User: The target is a MazG nucleotide pyrophosphohydrolase domain-containing protein from Mycobacteriales.

Target sequence: MTTTIRDTVTAEVTDDVPDTATTLRALDPLSVAAGKHLDHLRVARVDWIRVTKVAEEAGEVVGALIKLQEGRAEFEDVRSELGDVFLAALAAADQLGLRPSDVVADRWKVVSTR

Starting antibody Fv, numbered sequentially along each chain: VH: QVQLQESGPGLVKPSETLSLTCTVSGFSVSSYALHWVRQAPGKGLEWLGVINDDGITYYNTPFTSRLTISVDTSKNQFSLKLSSVTAADTAVYYCARLNQQQGDHWGQGTLVTVSS VL: EIVLTQSPDFQSVTPKEKVTITCRASQSVSIQLHWYQQKPDQSPKLLIKHATELVSGIPSRFSGSGSGTDFTLTINSLEAEDAATYYCQQSYSHPLTFGQGTKLEIK

Predicted starting complex, target first:
Amino acid sequence: MTTTIRDTVTAEVTDDVPDTATTLRALDPLSVAAGKHLDHLRVARVDWIRVTKVAEEAGEVVGALIKLQEGRAEFEDVRSELGDVFLAALAAADQLGLRPSDVVADRWKVVSTR
Amino acid sequence: QVQLQESGPGLVKPSETLSLTCTVSGFSVSSYALHWVRQAPGKGLEWLGVINDDGITYYNTPFTSRLTISVDTSKNQFSLKLSSVTAADTAVYYCARLNQQQGDHWGQGTLVTVSS
Amino acid sequence: EIVLTQSPDFQSVTPKEKVTITCRASQSVSIQLHWYQQKPDQSPKLLIKHATELVSGIPSRFSGSGSGTDFTLTINSLEAEDAATYYCQQSYSHPLTFGQGTKLEIK
Repeated sequence: MTTTIRDTVTAEVTDDVPDTATTLRALDPLSVAAGKHLDHLRVARVDWIRVTKVAEEAGEVVGALIKLQEGRAEFEDVRSELGDVFLAALAAADQLGLRPSDVVADRWKVVSTR
Repeated sequence: QVQLQESGPGLVKPSETLSLTCTVSGFSVSSYALHWVRQAPGKGLEWLGVINDDGITYYNTPFTSRLTISVDTSKNQFSLKLSSVTAADTAVYYCARLNQQQGDHWGQGTLVTVSS
Repeated sequence: EIVLTQSPDFQSVTPKEKVTITCRASQSVSIQLHWYQQKPDQSPKLLIKHATELVSGIPSRFSGSGSGTDFTLTINSLEAEDAATYYCQQSYSHPLTFGQGTKLEIK
């Protein structure tokens, strides 16, 4: 059993458990598109303006989850707000000149060995 | 104690508007997402729509042009209006508070018959 | 819209037998799948929430399993009072939808 065989088997077995870098690469064109969408909405290309939206949207996820647990809202509302967090993070990556695929893959290497 | 009770006419003429009220007790209508569900005689359950605590509504696709769900906080009630009814709208109508975390609460249901 | 397809539509069952009812979703609903029991002339009664969680007060002979698209309700030793129609229901997205129902009768 070699590292190459395990990596290949992991990639094939992980058709359900994917190769992290290859799978994440699909986010890179969406990150660019999210940045362009904010351009269309005339959100200024200023690092703190676009990056701050991550925290704003994260707060809305918490709010939606609280409302769901209290019976005030529906699960789809939580899904929608969480989707907005991902989109905000992608636009922030675009603003900072980062590729989401690289950033997440590098970070997952660190976190998954803890 | 949480209770929901449907009320309204049991007979509605074709082409008219079906109007039902759900009176609730044990909670405020403005504090929960509230649903209408119906069941034609001998048939399955059909979700009609929901009104959230903030007043936003979602309707099942076939009903988007005919259905209105609204709240009257002063009477602690919420209502269903279904316009242009036909015999296909004959069903038992339930109001419900569906909260899988805190449990579900259903009214007893009320039969509405659409007939000349 | 997420379509839920139950199987079987109808089953006549001897008391004490094990009963299995399946629900297949047209797309993933994660664990946002619930099971209801409805007896004639009664409102639906929640049995299982989030695919596997038994609701307080429901007999332990009821259990649920599955996630994503394939779900099962099991009654391990059928009792006479379990004669009813059973529905799966998804709360993953609007519109909320129910399966077509499975009617259980006692032989």

Advisor: All structures and effects described here come from computation, not from experiment.

User: What does heavy Ala33Lys/Asp53Ser with light Ser91Thr do to the starting design?

Advisor: Predicted binding is reduced. In the start, heavy Ala33 shares a backbone hydrogen bond with target Gly71, and heavy Asp53 forms salt bridges with target Lys67 and Arg72. Light Ser91 only grazes target Phe75. The new design has no reliable modelled complex, but removing an acid and adding a lysine near two basic target residues plausibly spoils the charge match. The start remains the incumbent.

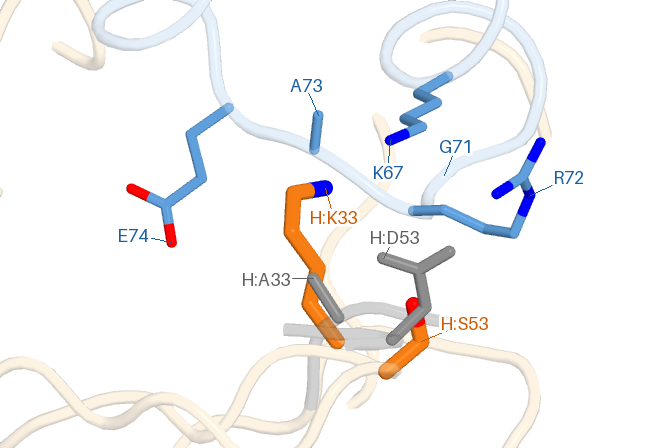
Heavy Ala33Lys/Asp53Ser near target Lys67, Gly71 and Arg72, with old side chains gray, new ones orange and target residues blue. In every panel, a dashed line is a polar contact in that particular model; some don't hold up in repeat predictions, and the text doesn't count them.

User: What about heavy Asp53Arg/Gln101Tyr with light Tyr92Glu?

Advisor: This is expected to hurt. Heavy Gln101 originally rests against target Gln69, while light Tyr92 lies against target Phe75 and Arg79 and hydrogen-bonds to the latter. The new contacts are uncertain. Arginine at heavy 53 may repel the aspartate's former partners, and glutamate lacks the tyrosine's broad packing surface.

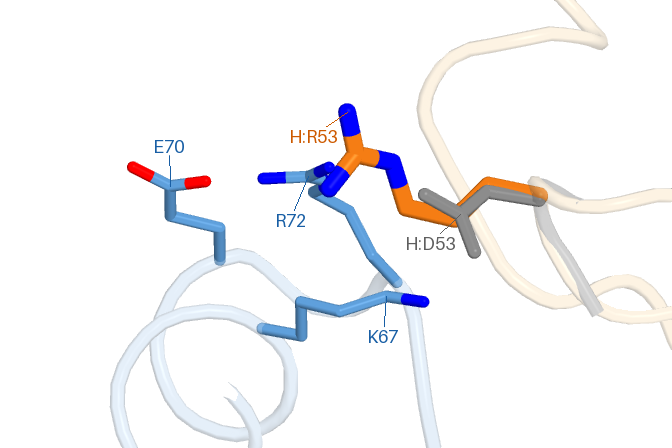
Heavy Asp53Arg overlaid on the incumbent's pose, beside target Lys67, Glu70 and Arg72.

User: And heavy His35Lys/Asn99Ser with light Ile31Asn?

Advisor: Predicted binding is greatly improved, and this design becomes the incumbent. At heavy 35, a hydrogen bond to target Glu74 becomes a salt bridge. Heavy Ser99 has less contact with target Gly71 than the asparagine, and light 31 has no lasting target contact either way. Elsewhere, packing appears against target Leu68, Arg72 and Ala73, while some hydrogen bonds to target Glu76 and Asp77 disappear. The new charge pair is a plausible contributor, though no replacement is tested alone.

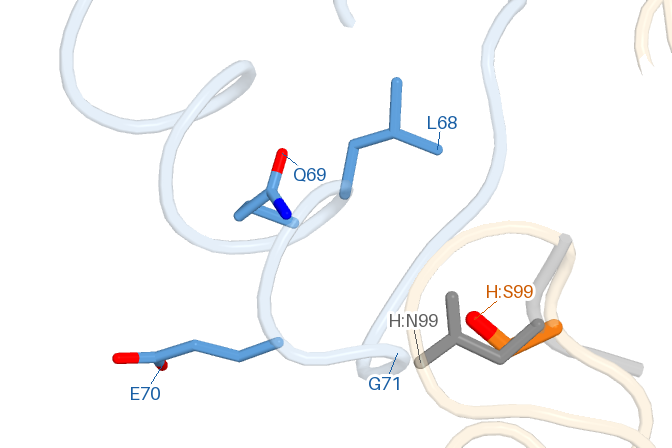
Heavy Asn99Ser beside target Leu68, Gln69, Glu70 and Gly71.

User: From there, how does heavy Ser31Ile/Asp53Arg with light Tyr92Trp fare?

Advisor: It is predicted to be very damaging. Heavy Ser31 only brushes target Glu70 and Arg72, but the other two positions make substantial contacts. With no dependable structure, I can only infer that arginine again meets like charges, and that tryptophan may fit poorly against target Phe75 and Arg79.

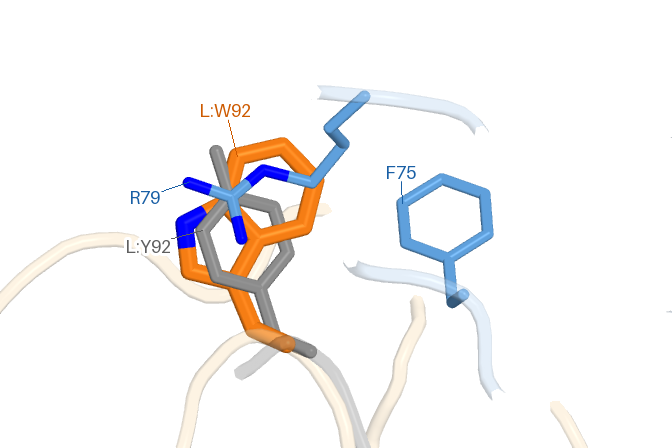
Light Tyr92Trp superimposed on the incumbent's pose, with target Phe75 and Arg79.

User: What happens with heavy Val50Lys/Asn52His/Asp53Gln?

Advisor: Predicted binding is sharply reduced. In the incumbent, heavy Val50 skims target Glu74 and heavy Asn52 sits against target Ala73. The new design cannot be placed with confidence. Glutamine at heavy 53 can hydrogen-bond, but it lacks the charge for salt bridges with target Lys67 and Arg72, which may be part of the cost.

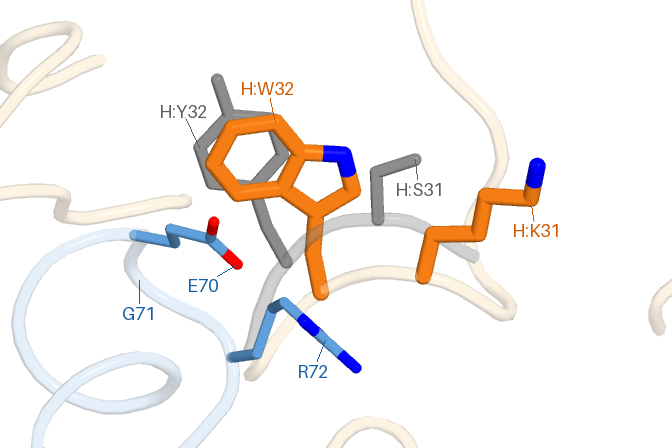
Heavy Tyr32Trp/Ser31Lys beside target Glu70, Gly71 and Arg72.

User: Before that design in the series comes heavy Ser31Lys/Tyr32Trp with light Ser91Ile. How does it compare with the same incumbent?

Advisor: It is expected to hurt. Heavy Trp32 lies against target Gly71 as the tyrosine does, and the other two positions stay marginal. Despite some gains around target Glu74 and Asp77, heavy Asp54 loses its salt bridge to target Lys67, and heavy Gln102 loses its hydrogen bond to the backbone of target Gln69. The added bulk may disturb neighbouring contacts.

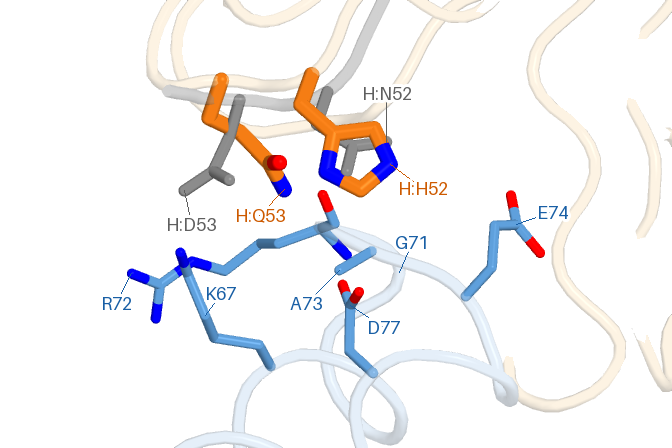
Heavy Asn52His/Asp53Gln overlaid on the incumbent's pose, near target Lys67, Arg72, Ala73 and Asp77.

User: What is predicted for heavy Asp53Asn/Tyr58Ile with light Ser93Arg?

Advisor: These replacements are expected to hurt badly. Heavy Tyr58 and light Ser93 have only glancing contacts beforehand, and no trustworthy complex emerges afterwards. Asparagine keeps the shape of heavy Asp53 without its charge, which hints that shape alone is insufficient beside target Lys67 and Arg72.

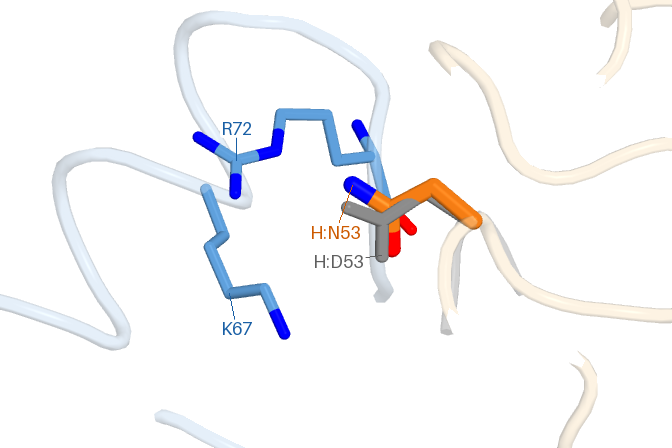
Heavy Asp53Asn placed on the incumbent's pose, with target Lys67 and Arg72.

User: How about heavy Gln101Met with light Leu96Arg?

Advisor: The pair is predicted to be damaging. Light Arg96 gains a salt bridge with target Glu74, which the leucine hardly reaches. However, heavy Met101 keeps only target Gln69 of the glutamine's two packing partners, losing target Leu68, and heavy Ala33 no longer presses against target Arg72. An extra salt bridge does not guarantee a better prediction.

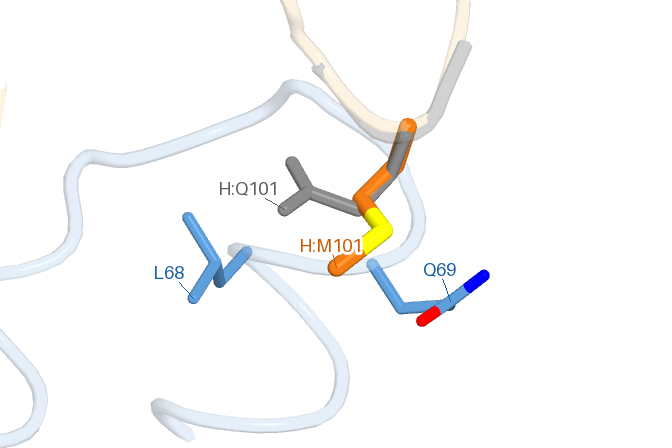
Heavy Gln101Met beside target Leu68 and Gln69.

User: And heavy Ser31Ala/Tyr32Thr with light Ser91Arg?

Advisor: Predicted binding is reduced. Heavy Thr32 merely brushes target Gly71, where the tyrosine packs, while heavy Ala31 and light Arg91 remain peripheral. New hydrogen bonds form to target Gln69 and Asp77, but the salt bridge from heavy Asp54 goes, along with packing on target Leu68 and Ala73. Glycine leaves its backbone exposed, and a flat ring probably covers it better than threonine.

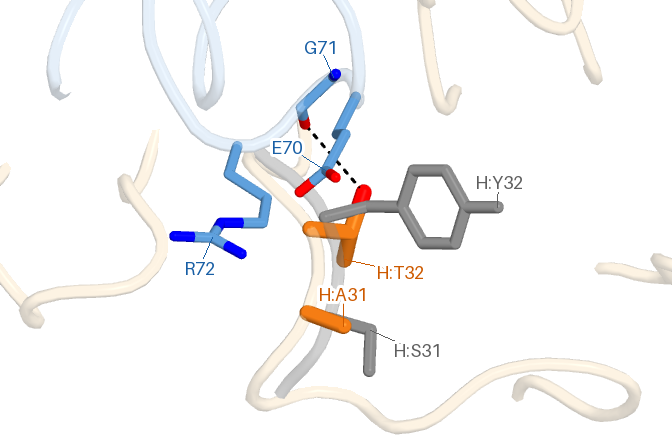
Heavy Ser31Ala/Tyr32Thr near target Glu70, Gly71 and Arg72.

User: What does heavy Asn52Arg/Asp53Tyr/Ser99Arg do?

Advisor: It is predicted to be highly damaging. Heavy Arg52 forms a salt bridge with target Asp77, while heavy Arg99 scarcely reaches target Glu74. Heavy Tyr53 leans on target Lys67 and Arg72 without the aspartate's salt bridges or backbone hydrogen bond. The antibody also shifts, losing contacts from heavy Asp54, Gln101 and Gln102. Packing seems a poor substitute for charge pairing here.

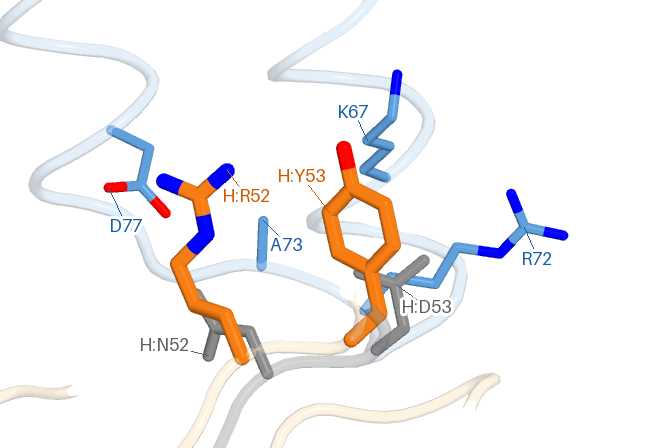
Heavy Asn52Arg/Asp53Tyr with target Lys67, Arg72, Ala73 and Asp77.

User: What about heavy Lys35Thr/Asn52Phe/Gln101Ser?

Advisor: Predicted binding is greatly reduced. No reliable pose is available, so the reasons are inferred. Threonine cannot keep the salt bridge to target Glu74, phenylalanine may crowd target Ala73, and serine is probably too short to lie along target Leu68 and Gln69.

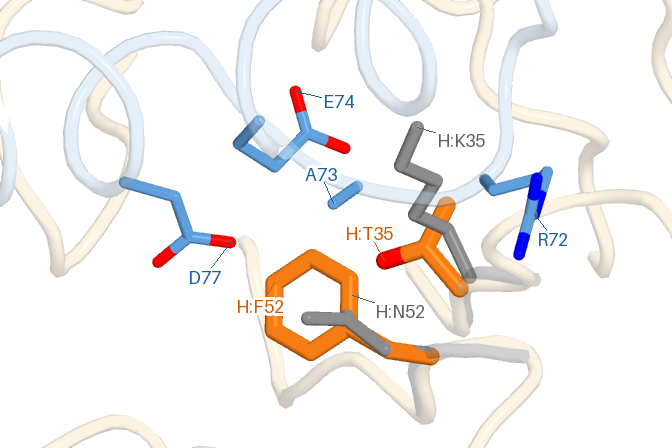
Heavy Lys35Thr/Asn52Phe superimposed on the incumbent's pose, near target Ala73, Glu74 and Asp77.

User: How does heavy Ser31Asp/Tyr32Asn with light Tyr92Asp compare?

Advisor: This design is expected to hurt considerably. It removes two rings, one covering target Gly71 and the other lying against target Phe75 and Arg79. Its own placement is unresolved, but small polar side chains are unlikely to replace either surface.

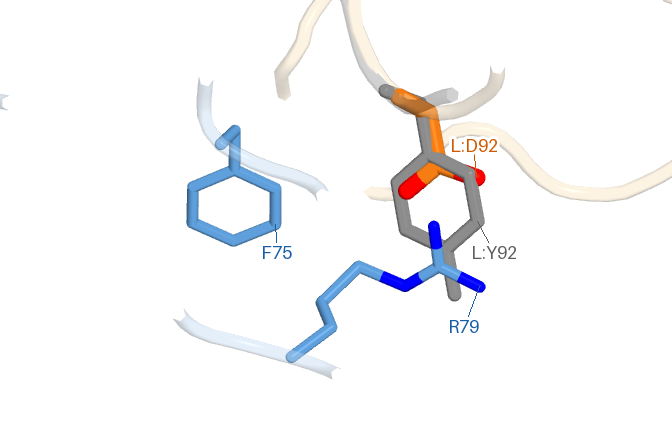
Light Tyr92Asp overlaid on the incumbent's pose, beside target Phe75 and Arg79.

User: And heavy Tyr32Leu/Gln101Val with light Tyr92Ile?

Advisor: The combination is predicted to be damaging. Heavy Leu32 and Val101 only graze target residues that their predecessors pack against. Light Ile92 keeps contact with target Phe75 and the backbone hydrogen bond to target Arg79, but loses the packing and the other hydrogen bond to that arginine. Heavy Gln102 also loses its contacts. Hydrophobic character alone appears not to reproduce the original shapes and reach.

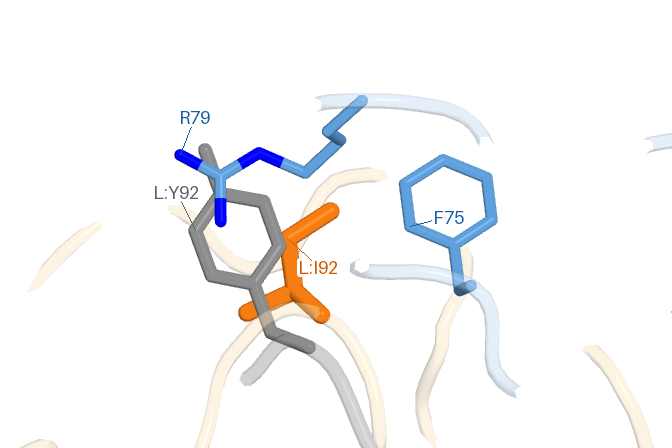
Light Tyr92Ile with target Phe75 and Arg79.

User: What happens with heavy Lys35Ser/Asp53Glu?

Advisor: Predicted binding is strongly reduced. Serine gives up the charge that pairs with target Glu74. Glutamate keeps the charge suited to target Lys67 and Arg72, but its extra carbon may misplace it. Without a credible complex or separate replacements, either could be responsible.

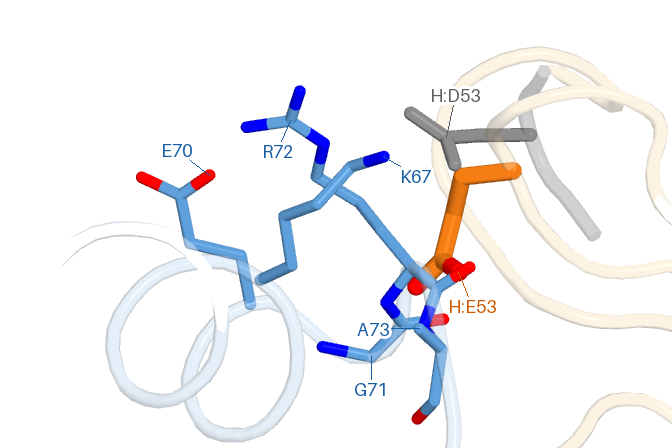
Heavy Asp53Glu placed on the incumbent's pose, near target Lys67, Gly71 and Arg72.

User: What about heavy Asp53Ser/Ser99Arg with light Tyr92Asp?

Advisor: It is expected to hurt severely. The design removes both the acid facing target Lys67 and Arg72 and the ring facing target Phe75 and Arg79, while adding bulk near target Gly71. Any of these could matter, and the model settles on no dependable arrangement.

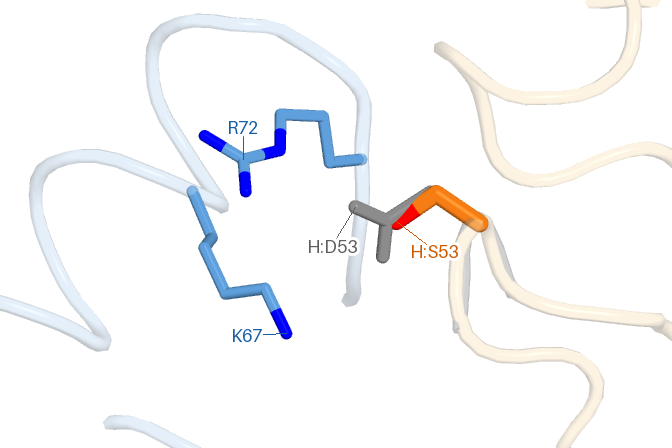
Heavy Asp53Ser superimposed on the incumbent's pose, with target Lys67 and Arg72.

User: How does heavy Ser31Asp/Gln101Pro/Gln102Glu fare?

Advisor: It is predicted to be very damaging. Heavy Pro101 loses the packing on target Leu68 and Gln69, and heavy Asp31 stays marginal. Heavy Gln102 hydrogen-bonds to the backbone of target Gln69 and rests on target Glu70, whereas heavy Glu102 holds no stable contact. Glutamate lacks the amide's hydrogen-bond donor and may be repelled by target Glu70.

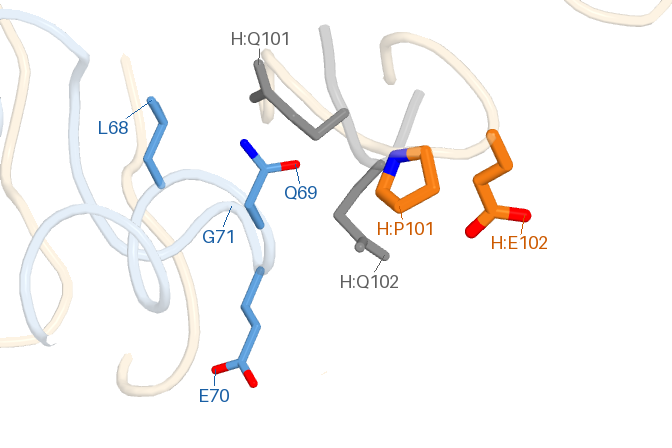
Heavy Gln101Pro/Gln102Glu beside target Leu68, Gln69 and Glu70.

User: And heavy Tyr32Phe with light His94Arg?

Advisor: This pair is predicted to be advantageous and is carried into a new incumbent. Heavy Phe32 still covers target Gly71, so that contact needs no hydroxyl. Light Arg94 keeps the histidine's packing and backbone hydrogen bond while adding salt bridges with target Glu74, Glu76 and Asp77. A long, positive side chain plausibly suits this acidic cluster. Meanwhile, heavy Asn52 loses its packing on target Ala73, and heavy Asp53 its backbone hydrogen bond with target Arg72.

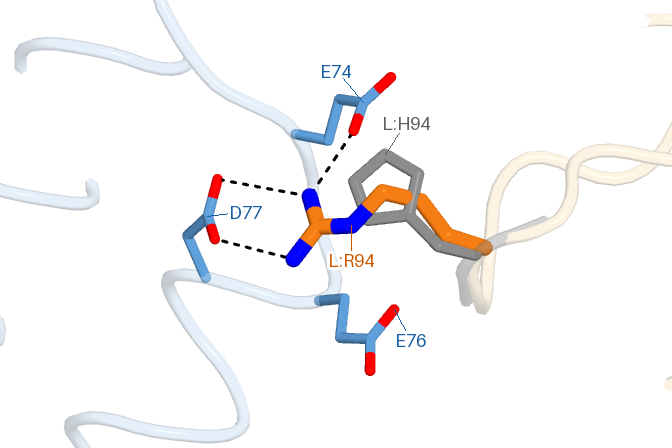
Light His94Arg with target Glu74, Glu76 and Asp77.

User: From there, what does heavy Lys35His/Asn52Gln/Gln100Pro do?

Advisor: It is expected to help, and it becomes the incumbent. Heavy Gln52 lies against target Ala73 and hydrogen-bonds to target Glu74 and Asp77, where the shorter asparagine makes only faint contacts. Heavy His35 gives up the salt bridge to target Glu74, perhaps affordable because light Arg94 also pairs with that acid. Heavy 100 has no persistent target contact before or after, so contacts do not explain any effect of the proline.

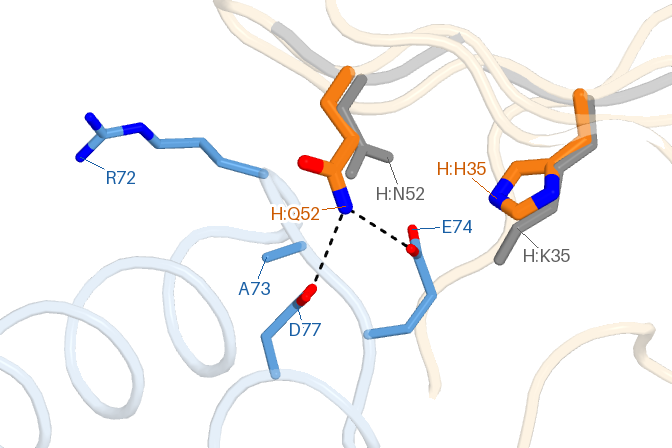
Heavy Lys35His/Asn52Gln near target Arg72, Ala73, Glu74 and Asp77.

User: Which design is best overall?

Advisor: It is this incumbent: VH: QVQLQESGPGLVKPSETLSLTCTVSGFSVSSFALHWVRQAPGKGLEWLGVIQDDGITYYNTPFTSRLTISVDTSKNQFSLKLSSVTAADTAVYYCARLSPQQGDHWGQGTLVTVSS VL: EIVLTQSPDFQSVTPKEKVTITCRASQSVSNQLHWYQQKPDQSPKLLIKHATELVSGIPSRFSGSGSGTDFTLTINSLEAEDAATYYCQQSYSRPLTFGQGTKLEIK

Its predicted binding is greatly improved over the start, and its interface is modelled with confidence. It carries heavy Tyr32Phe/Asn52Gln/Asn99Ser/Gln100Pro and light Ile31Asn/His94Arg, with heavy 35 back at histidine.

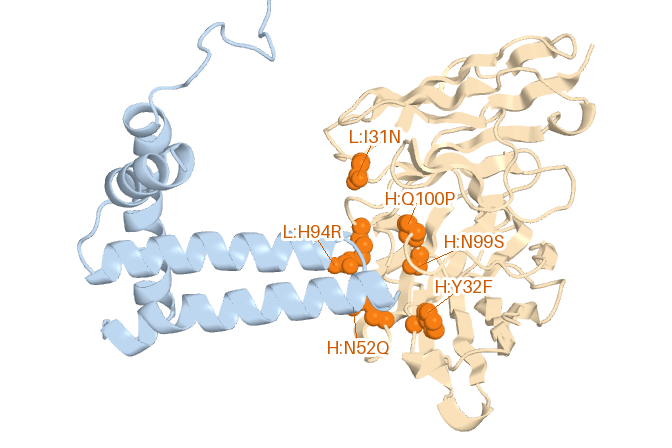
The whole final complex, with the target pale blue, the antibody pale orange and side chains that differ from the start as orange spheres.

User: What does this target want from a binder?

Advisor: The predictions favor matching two oppositely charged patches. Aspartate at heavy 53 pairs with target Arg72, and in earlier designs with target Lys67 too. Arginine at light 94 meets target Glu74, Glu76 and Asp77, supported by hydrogen bonds from glutamine at heavy 52.

Around these, they favor phenylalanine or tyrosine at heavy 32 over target Gly71, with the backbone of heavy Ala33 bonded to the same glycine. Tyrosine at light 92 suits target Phe75 and Arg79, and glutamines at heavy 101 and 102 follow the target helix from Leu68 to Glu70.

They argue against replacing heavy Asp53, even with glutamate, removing either ring, or trading those two glutamines away. Adding positive charge wherever an acid is near is not enough either. Since every design combines replacements, each preference for a single position remains an inference.